# Editing a nanobody against a FAM124 domain-containing protein

The starting design is a 118-residue nanobody that sits against the strands and loops of its target, a FAM124 domain-containing protein from Amniota. All structures and binding effects here are inferred by computation rather than observed.

Target sequence: MSVLLFLQENLGEERLFRVLDSLQHWPWQCYPTQNTQGRPCPYILANQEFYSLDSQMPIWGVRQVHCGTEILRVTLYCSFDNYEDAIRLYAMILQREATLQKSNFCFFVLYSTETFALQLSLKQLPLGTSVDPKEASVLQFKVQEIGQLVPLLPHPCVPISRTRWQTQDYDGNKILLQVQLNPGLGVRNEFPPQMDGSAPPSTEKDKKDQQLQQKFEHLSYGSGSSIHTLKVL

Starting nanobody: QVQLVESGGGLVRPGGSLRLSCAASGSTISGYDMGWYRQAPGKQRELVARIYVSGDTKYADSVKGRFTISRDNAKNAVYLQMNSLKPEDTAVYYCNARDEIDPDDDYWGQGTQVTVSS

Folding the sequences together gives this model.
């Protein structure tokens, strides 16, 4: 699993430098480009530096974009033979088609505004390369129901709570399925929006800036509890 | 797959001009941000000029007003016109193709030597 932040060049060099500076210092470690035998490490892109807190957590990177939306991209890796099956699986879970599909790479837009997008991407690994699933990192997906989905999954669903099941994809990546109790309205009678002490942003841009700052600050803390679980909307 | 081959480097006197060319093959460059980078001995590779898919351009401060990047999508080529050359412009010049959203689609040429010397 990797996480890639796509940050606009023209929205502020200070923000970009803060994110990079945080990733380049303890507790973050540069993810190696080569193993001890001089061969490229798995998941490495020739022109992209990655950083990690430890071997069981996602690797993180930053990429600059000229214009357009800023992106938070979570990438799941697929063995060579499982790529097309993984596309179908996540399209079924998400109830949508991939926004872009190439022979070895695709992504789904999970949430978007005019200035921000959250993506799930699938990347096919070279033939003979195995996925190394991250034990400390799990994606959670909201689904309308579980009963019709279970027979179509490659692995058994294990109940964790009344509304959550754990399963795996074809490559052993752990996933959580959260069933909506009221699919027509969502969860509207949640108690107390004030328990976490946050006020909603006044504008859509303010929401995006606060979300990006929160994720950036979580990277800076280094304990990693805030980056272990990413919720998919 | 994009393959990039630079040409047009050489020896030139201070104040002279050179035109670098970057021929692309294997795929069209129309979807890529194209750039020229340079690396002098013992220094880090640095951006010289970039031309985006939109047609917008960006230049290093040290070359503004002297260098011009252009692209010809029909010829699948990118150019760097270098005027008023200075000894500090001496470096190996690299062509780059960059996809903003797919990090796997970043490609480099092998480079062409530019030497500015009297």

Numbering runs sequentially along each chain, without an antibody numbering scheme.

The binder's CDR3 makes most of the contacts. Its D99, D102 and D105 form salt bridges with target K102, D104 with target K123, and D106 with target R63. Binder P103 rests on target L4, L45 and R63, while binder E100 and I101 lie by target V65 and R73, respectively. In CDR2, Y52 and D56 meet target H66, and framework W108 touches target N47.

Each heading names edits to the binder, and each mutant is built on and compared with the best design so far.

## Y52P

What does proline do in place of this CDR2 tyrosine?

Prediction: The edit is deleterious. Binder Y52 hydrogen-bonds to target E9 and lies against H66. Proline lacks the hydroxyl and aromatic ring and constrains the backbone, but the mutant has no reliable pose to show which matters.

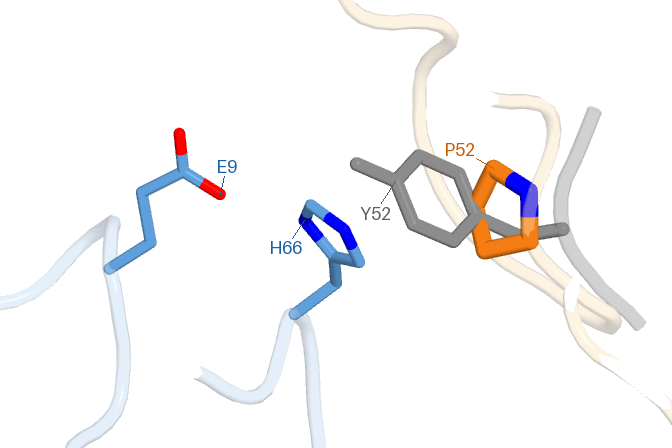
Y52P beside target E9 and H66, with the old side chain gray, the new one orange and target residues blue. Throughout, dashed lines are the polar contacts of just the one model drawn; the text goes by what most predictions agree on, which may be fewer bonds.

## Y52S and E100D

What happens when both side chains shorten?

Prediction: The mutant scores far below the starting design. Binder E100 normally rests on target V65 and hydrogen-bonds to the H66 backbone, so both edits affect residues touching H66. Lost reach is plausible, but the placement is uncertain and neither edit can be singled out.

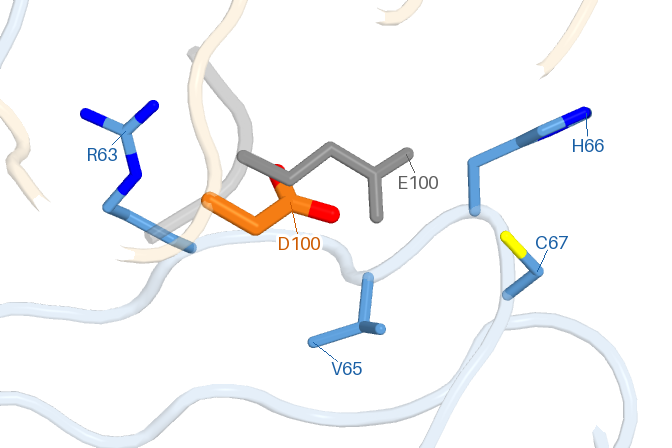
E100D near target R63, V65, H66 and C67.

## Y52N

Can an amide stand in for the tyrosine?

Prediction: Y52N is strongly deleterious. Asparagine can hydrogen-bond, but may be too short to span target E9 and H66. Without a trustworthy pose, that remains an inference, though proline and serine also lack tyrosine's length and ring.

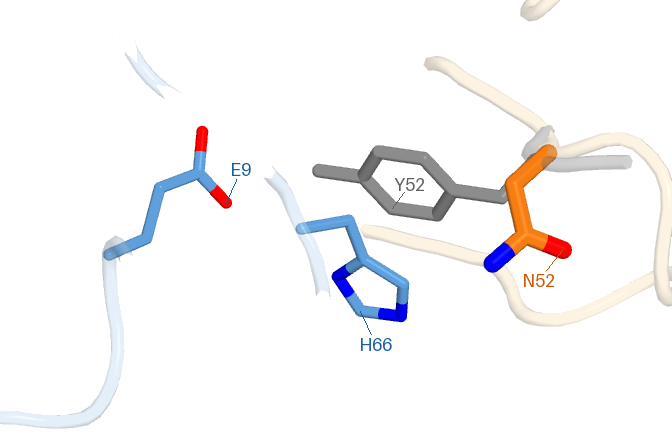
Y52N laid onto the earlier design's pose, with target E9 and H66.

## E100F

How does an aromatic ring fare beside target V65?

Prediction: It scores far below glutamate. Phenylalanine cannot supply the side-chain hydrogen bond to the target's H66 backbone, and its bulk may fit poorly. Its actual contacts are unresolved.

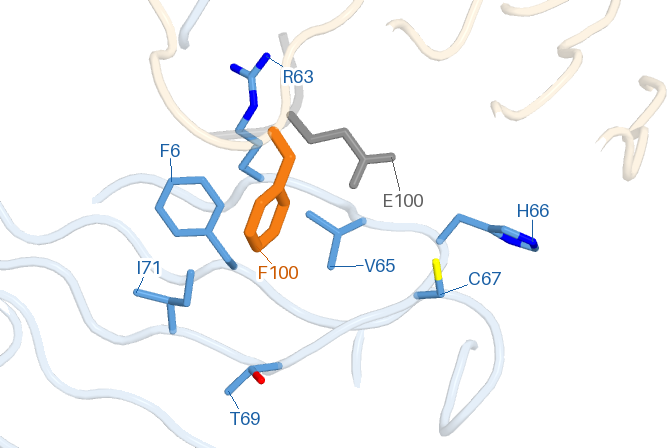
E100F among target F6, R63, V65, H66 and I71.

## I101E

What does a negative charge do near target R73?

Prediction: The effect is deleterious. Binder I101 bonds to R73 through its backbone, which requires no side-chain charge. Glutamate may be ill suited to the nearby hydrophobic target residues, although the model cannot place this mutant with confidence.

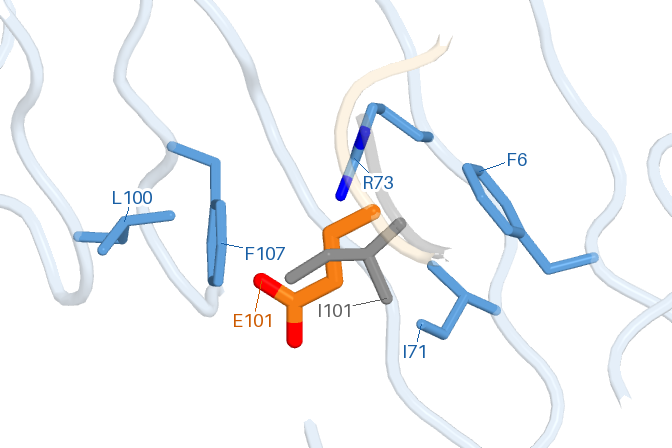
I101E with target F6, I71, R73 and F107.

## I101V and D104V

What follows from a valine at each position?

Prediction: Together they are strongly deleterious. Binder 101 becomes smaller, and binder 104, which lay against target L45, gives up the charge that paired with K123. Either could matter, and no dependable pose emerges.

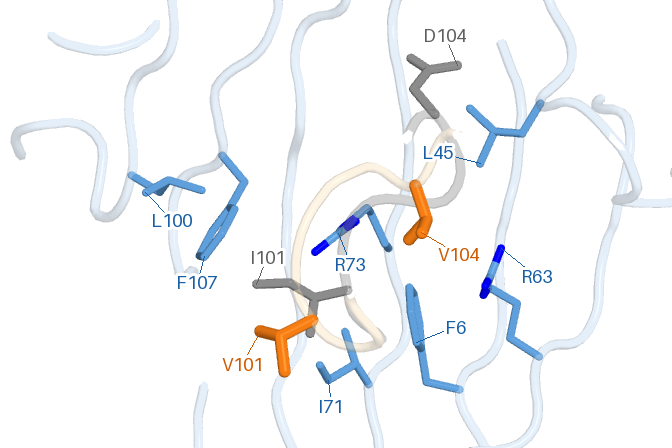
I101V and D104V near target F6, L45, R63 and R73.

## K58E and D105E

How do glutamates in CDR2 and CDR3 compare?

Prediction: This mutant scores below the starting design. Binder E105 keeps the salt bridge to target K102. Binder K58 only grazed target E9, whereas E58 brings a like charge close to it. Repulsion is a reasonable suspect, but the edits are not separated, and binder R98 also loses its packing against target R63.

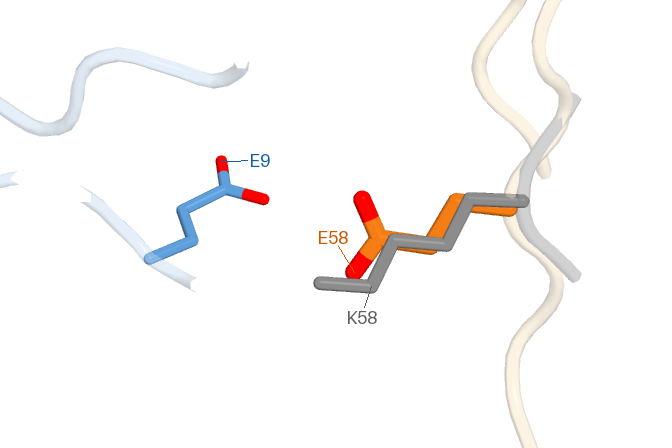
K58E beside target E9.

## I101L and D102L

What do neighboring leucines do at the CDR3 tip?

Prediction: The pair is roughly neutral. Binder L101 keeps the backbone bond to target R73 and adds contact with F6 and I71. Binder L102 stays on target F105 and reaches L100, but gives up the salt bridge to K102. The pose shifts, and binder Y52 loses its bond to target E9. Hydrophobic gains may offset polar losses.

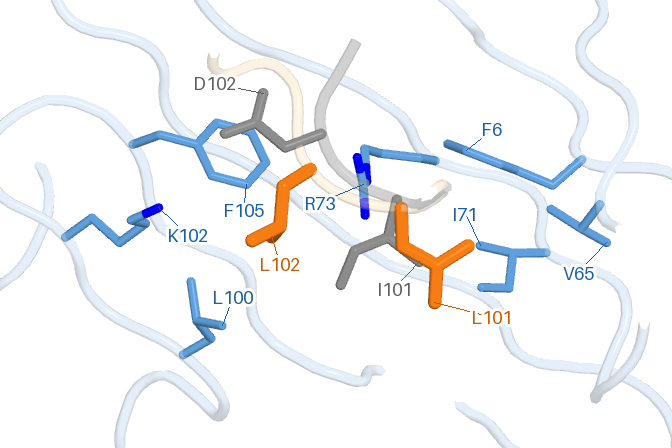
I101L and D102L among target F6, I71, R73, L100, K102 and F105.

## S54V and D99S

What comes of adding a hydrophobic group and removing a charge?

Prediction: The mutant scores about level with the starting design, which remains the best design so far. Binder S54 scarcely met target H66, while V54 rests on C67. Binder S99 keeps the backbone bond to target R63 but loses the K102 salt bridge. That bridge may be dispensable, or the new packing may compensate.

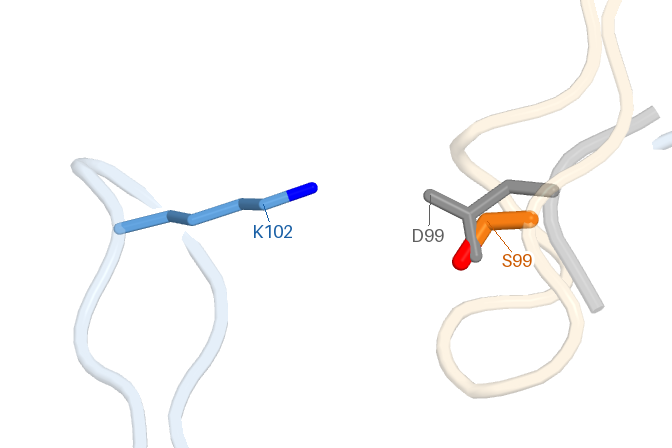
D99S near target K102.

## I101L and P103I

How does leucine at 101 fare with isoleucine at 103?

Prediction: The combination is beneficial, and both edits are carried forward. Binder L101 retains the backbone bond to target R73 and gains packing against F107. Binder I103 keeps proline's contacts with target L4, L45 and R63 and adds F6.

Fuller coverage of this hydrophobic surface probably outweighs the hydrogen bonds lost from binder R98 to target Q64 and from binder W108 to target N47. Neither edit is tested alone, so they share the credit.

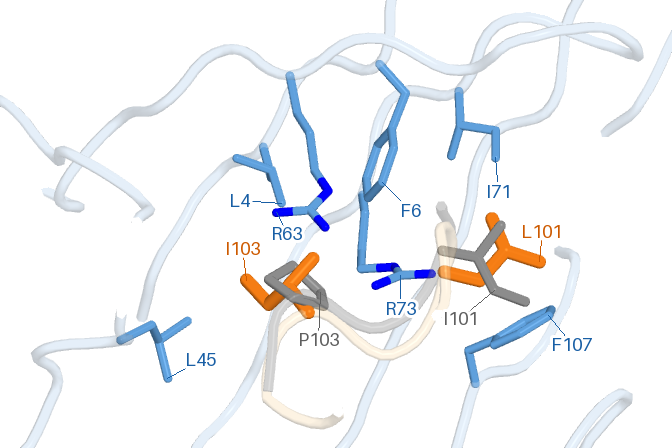
P103I and I101L against target L4, F6, L45, R63, R73 and F107.

## D106E

What difference does one more methylene make?

Prediction: D106E scores above the best design so far and is kept. In that design, binder D106 hydrogen-bonds to target N47. Glutamate preserves the bond and also packs against N47, suggesting that extra length gives a closer fit. The gain comes despite a lost backbone bond from binder E100 to target R63.

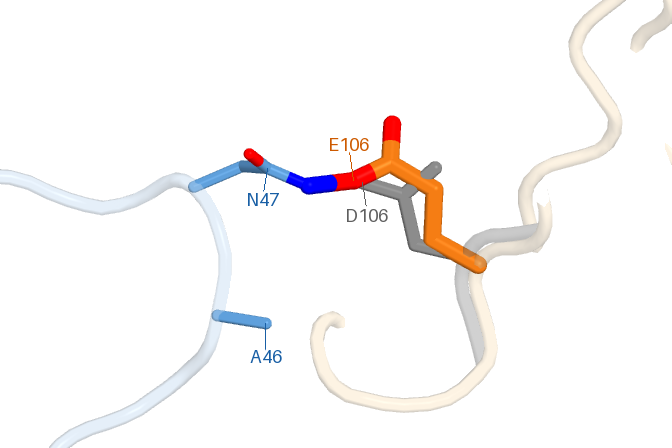
D106E beside target A46 and N47.

## E100V

Does a small hydrophobic side chain suit position 100?

Prediction: The edit is deleterious. Binder E100 now packs against target V65 and H66 and bonds to the H66 backbone. Valine keeps V65, reaches F6 and makes a backbone bond to R63, but loses hold of H66. The new contacts apparently do not make up for that loss.

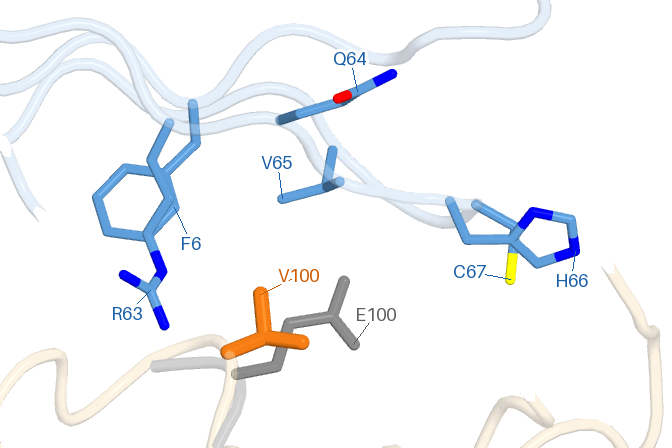
E100V near target F6, R63, V65 and H66.

## D105H

What happens when histidine faces target K102?

Prediction: The mutant scores far below the best design so far. Aspartate formed a salt bridge with this lysine, which histidine hardly touches. Binder D102 also loses its bridge to target K123. Although binder D99 picks up target K102, an acid at binder 105 seems hard to replace.

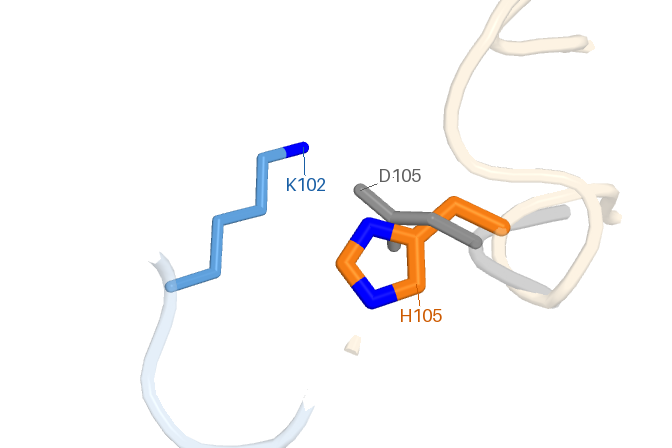
D105H beside target K102.

## K58H and L101F

How do rings at these two positions behave?

Prediction: They are strongly deleterious as a pair. Binder K58, by now salt-bridged to target E9, becomes a histidine that contacts H66 instead. Binder F101 keeps target R73 and F107 and adds L100 and F105. The pose shifts, with binder Y52 losing its bond to target E9 and binder D56 leaving target H66. Disruption of CDR2 may outweigh the added packing, though either edit could cause it.

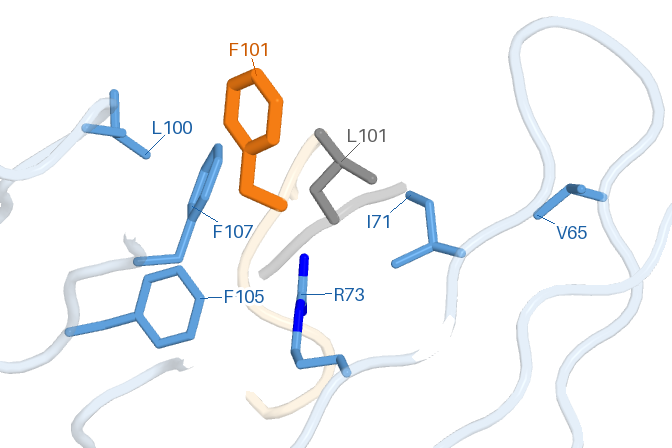
L101F among target R73, L100, F105 and F107.

## E100D

What does the shorter acid do on its own?

Prediction: Aspartate scores below glutamate. It still touches target V65 and bonds to the H66 backbone, but no longer packs against H66. Taken with the valine and phenylalanine mutants, this suggests that binder 100 needs both reach and a polar tip.

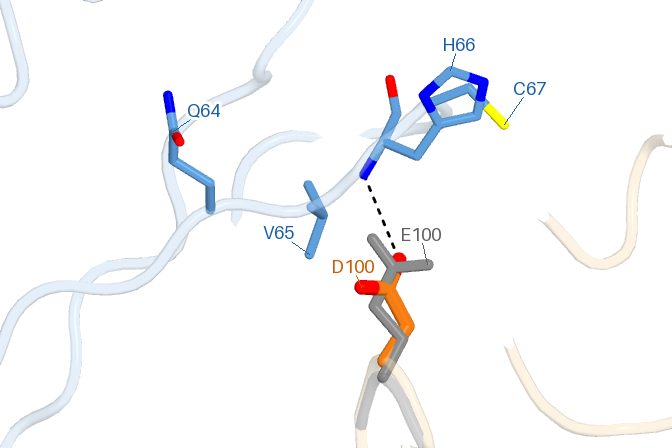
E100D with target Q64, V65, H66 and C67.

## Y52V and K58Y

What if the CDR2 tyrosine moves to position 58?

Prediction: The exchange is strongly deleterious. Binder V52 still touches target H66, and Y58 packs there and bonds to its backbone. However, both the hydrogen bond and the salt bridge to target E9 disappear, and binder D56 loses target H66. The new ring seems a poor substitute for this network.

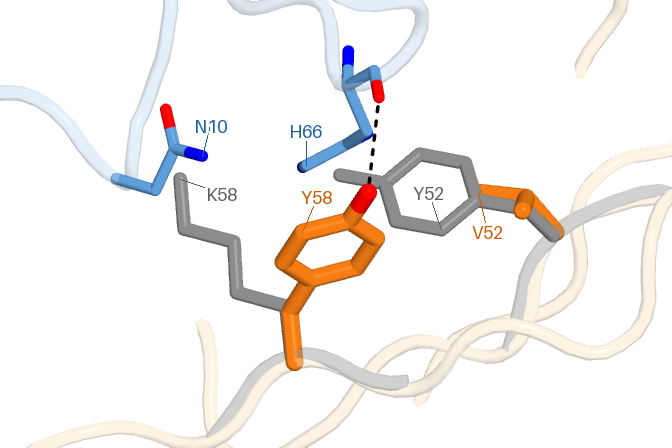
K58Y and Y52V near target N10 and H66, with the old binder laid onto the new pose.

## L101Y and D102A

What results from enlarging 101 while trimming 102?

Prediction: This mutant falls far below the best design so far. Binder Y101 keeps the bond to target R73, trades F107 for F6, V65 and I71, and bonds to the T69 backbone. Binder A102 gives up packing on target F105 and salt bridges to K102 and K123. Binder Y52 and K58 also lose their bonds to target E9. These polar losses could explain the drop, but the two edits cannot be judged separately.

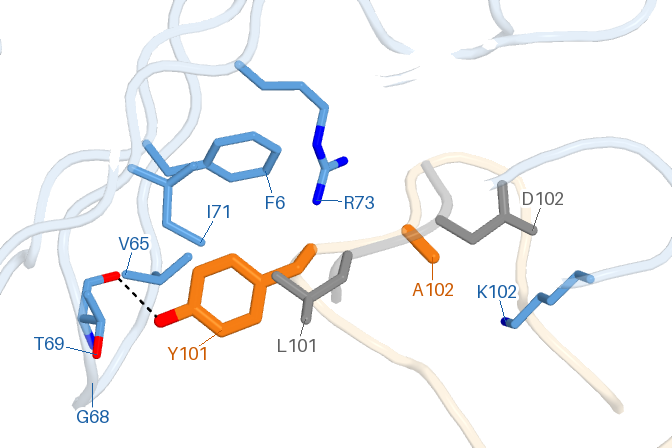
L101Y and D102A near target F6, V65, T69, I71, R73 and K102.

## The resulting design

The best design overall carries I101L, P103I and D106E. It scores far above the start, and its predicted interface is moderately confident.

Final nanobody: QVQLVESGGGLVRPGGSLRLSCAASGSTISGYDMGWYRQAPGKQRELVARIYVSGDTKYADSVKGRFTISRDNAKNAVYLQMNSLKPEDTAVYYCNARDELDIDDEYWGQGTQVTVSS

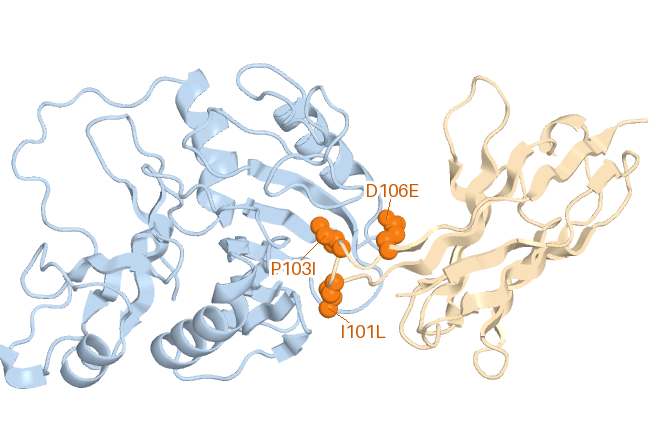
The whole final complex, with the target pale blue, the binder pale orange and side chains that differ from the start as orange spheres.

## What this target wants from a binder

The predictions favor a CDR3 with aliphatic side chains flanked by acids. Leucine at binder 101 meets target F107, and isoleucine at binder 103 covers target L4, F6 and L45, with the evidence supporting them as a pair. Aspartates at binder 102, 104 and 105 complement target K102 and K123, although the charge at 102 can be traded away in a neutral double-leucine mutant. Glutamate is preferred to aspartate at binder 100, against target V65 and H66, and at binder 106, against target N47.

In CDR2, the models favor keeping Y52 for target E9 and H66, D56 for target H66, and K58 for target E9.

They argue against shrinking binder Y52, replacing binder E100 with a shorter or hydrophobic residue, putting an acid at binder 101, or swapping binder D105 for histidine. Replacements of binder K58 and aromatics at binder 101 also fare poorly, though only tested alongside other edits. Added packing is not predicted to help when it costs the polar contacts around target E9, H66 and K102.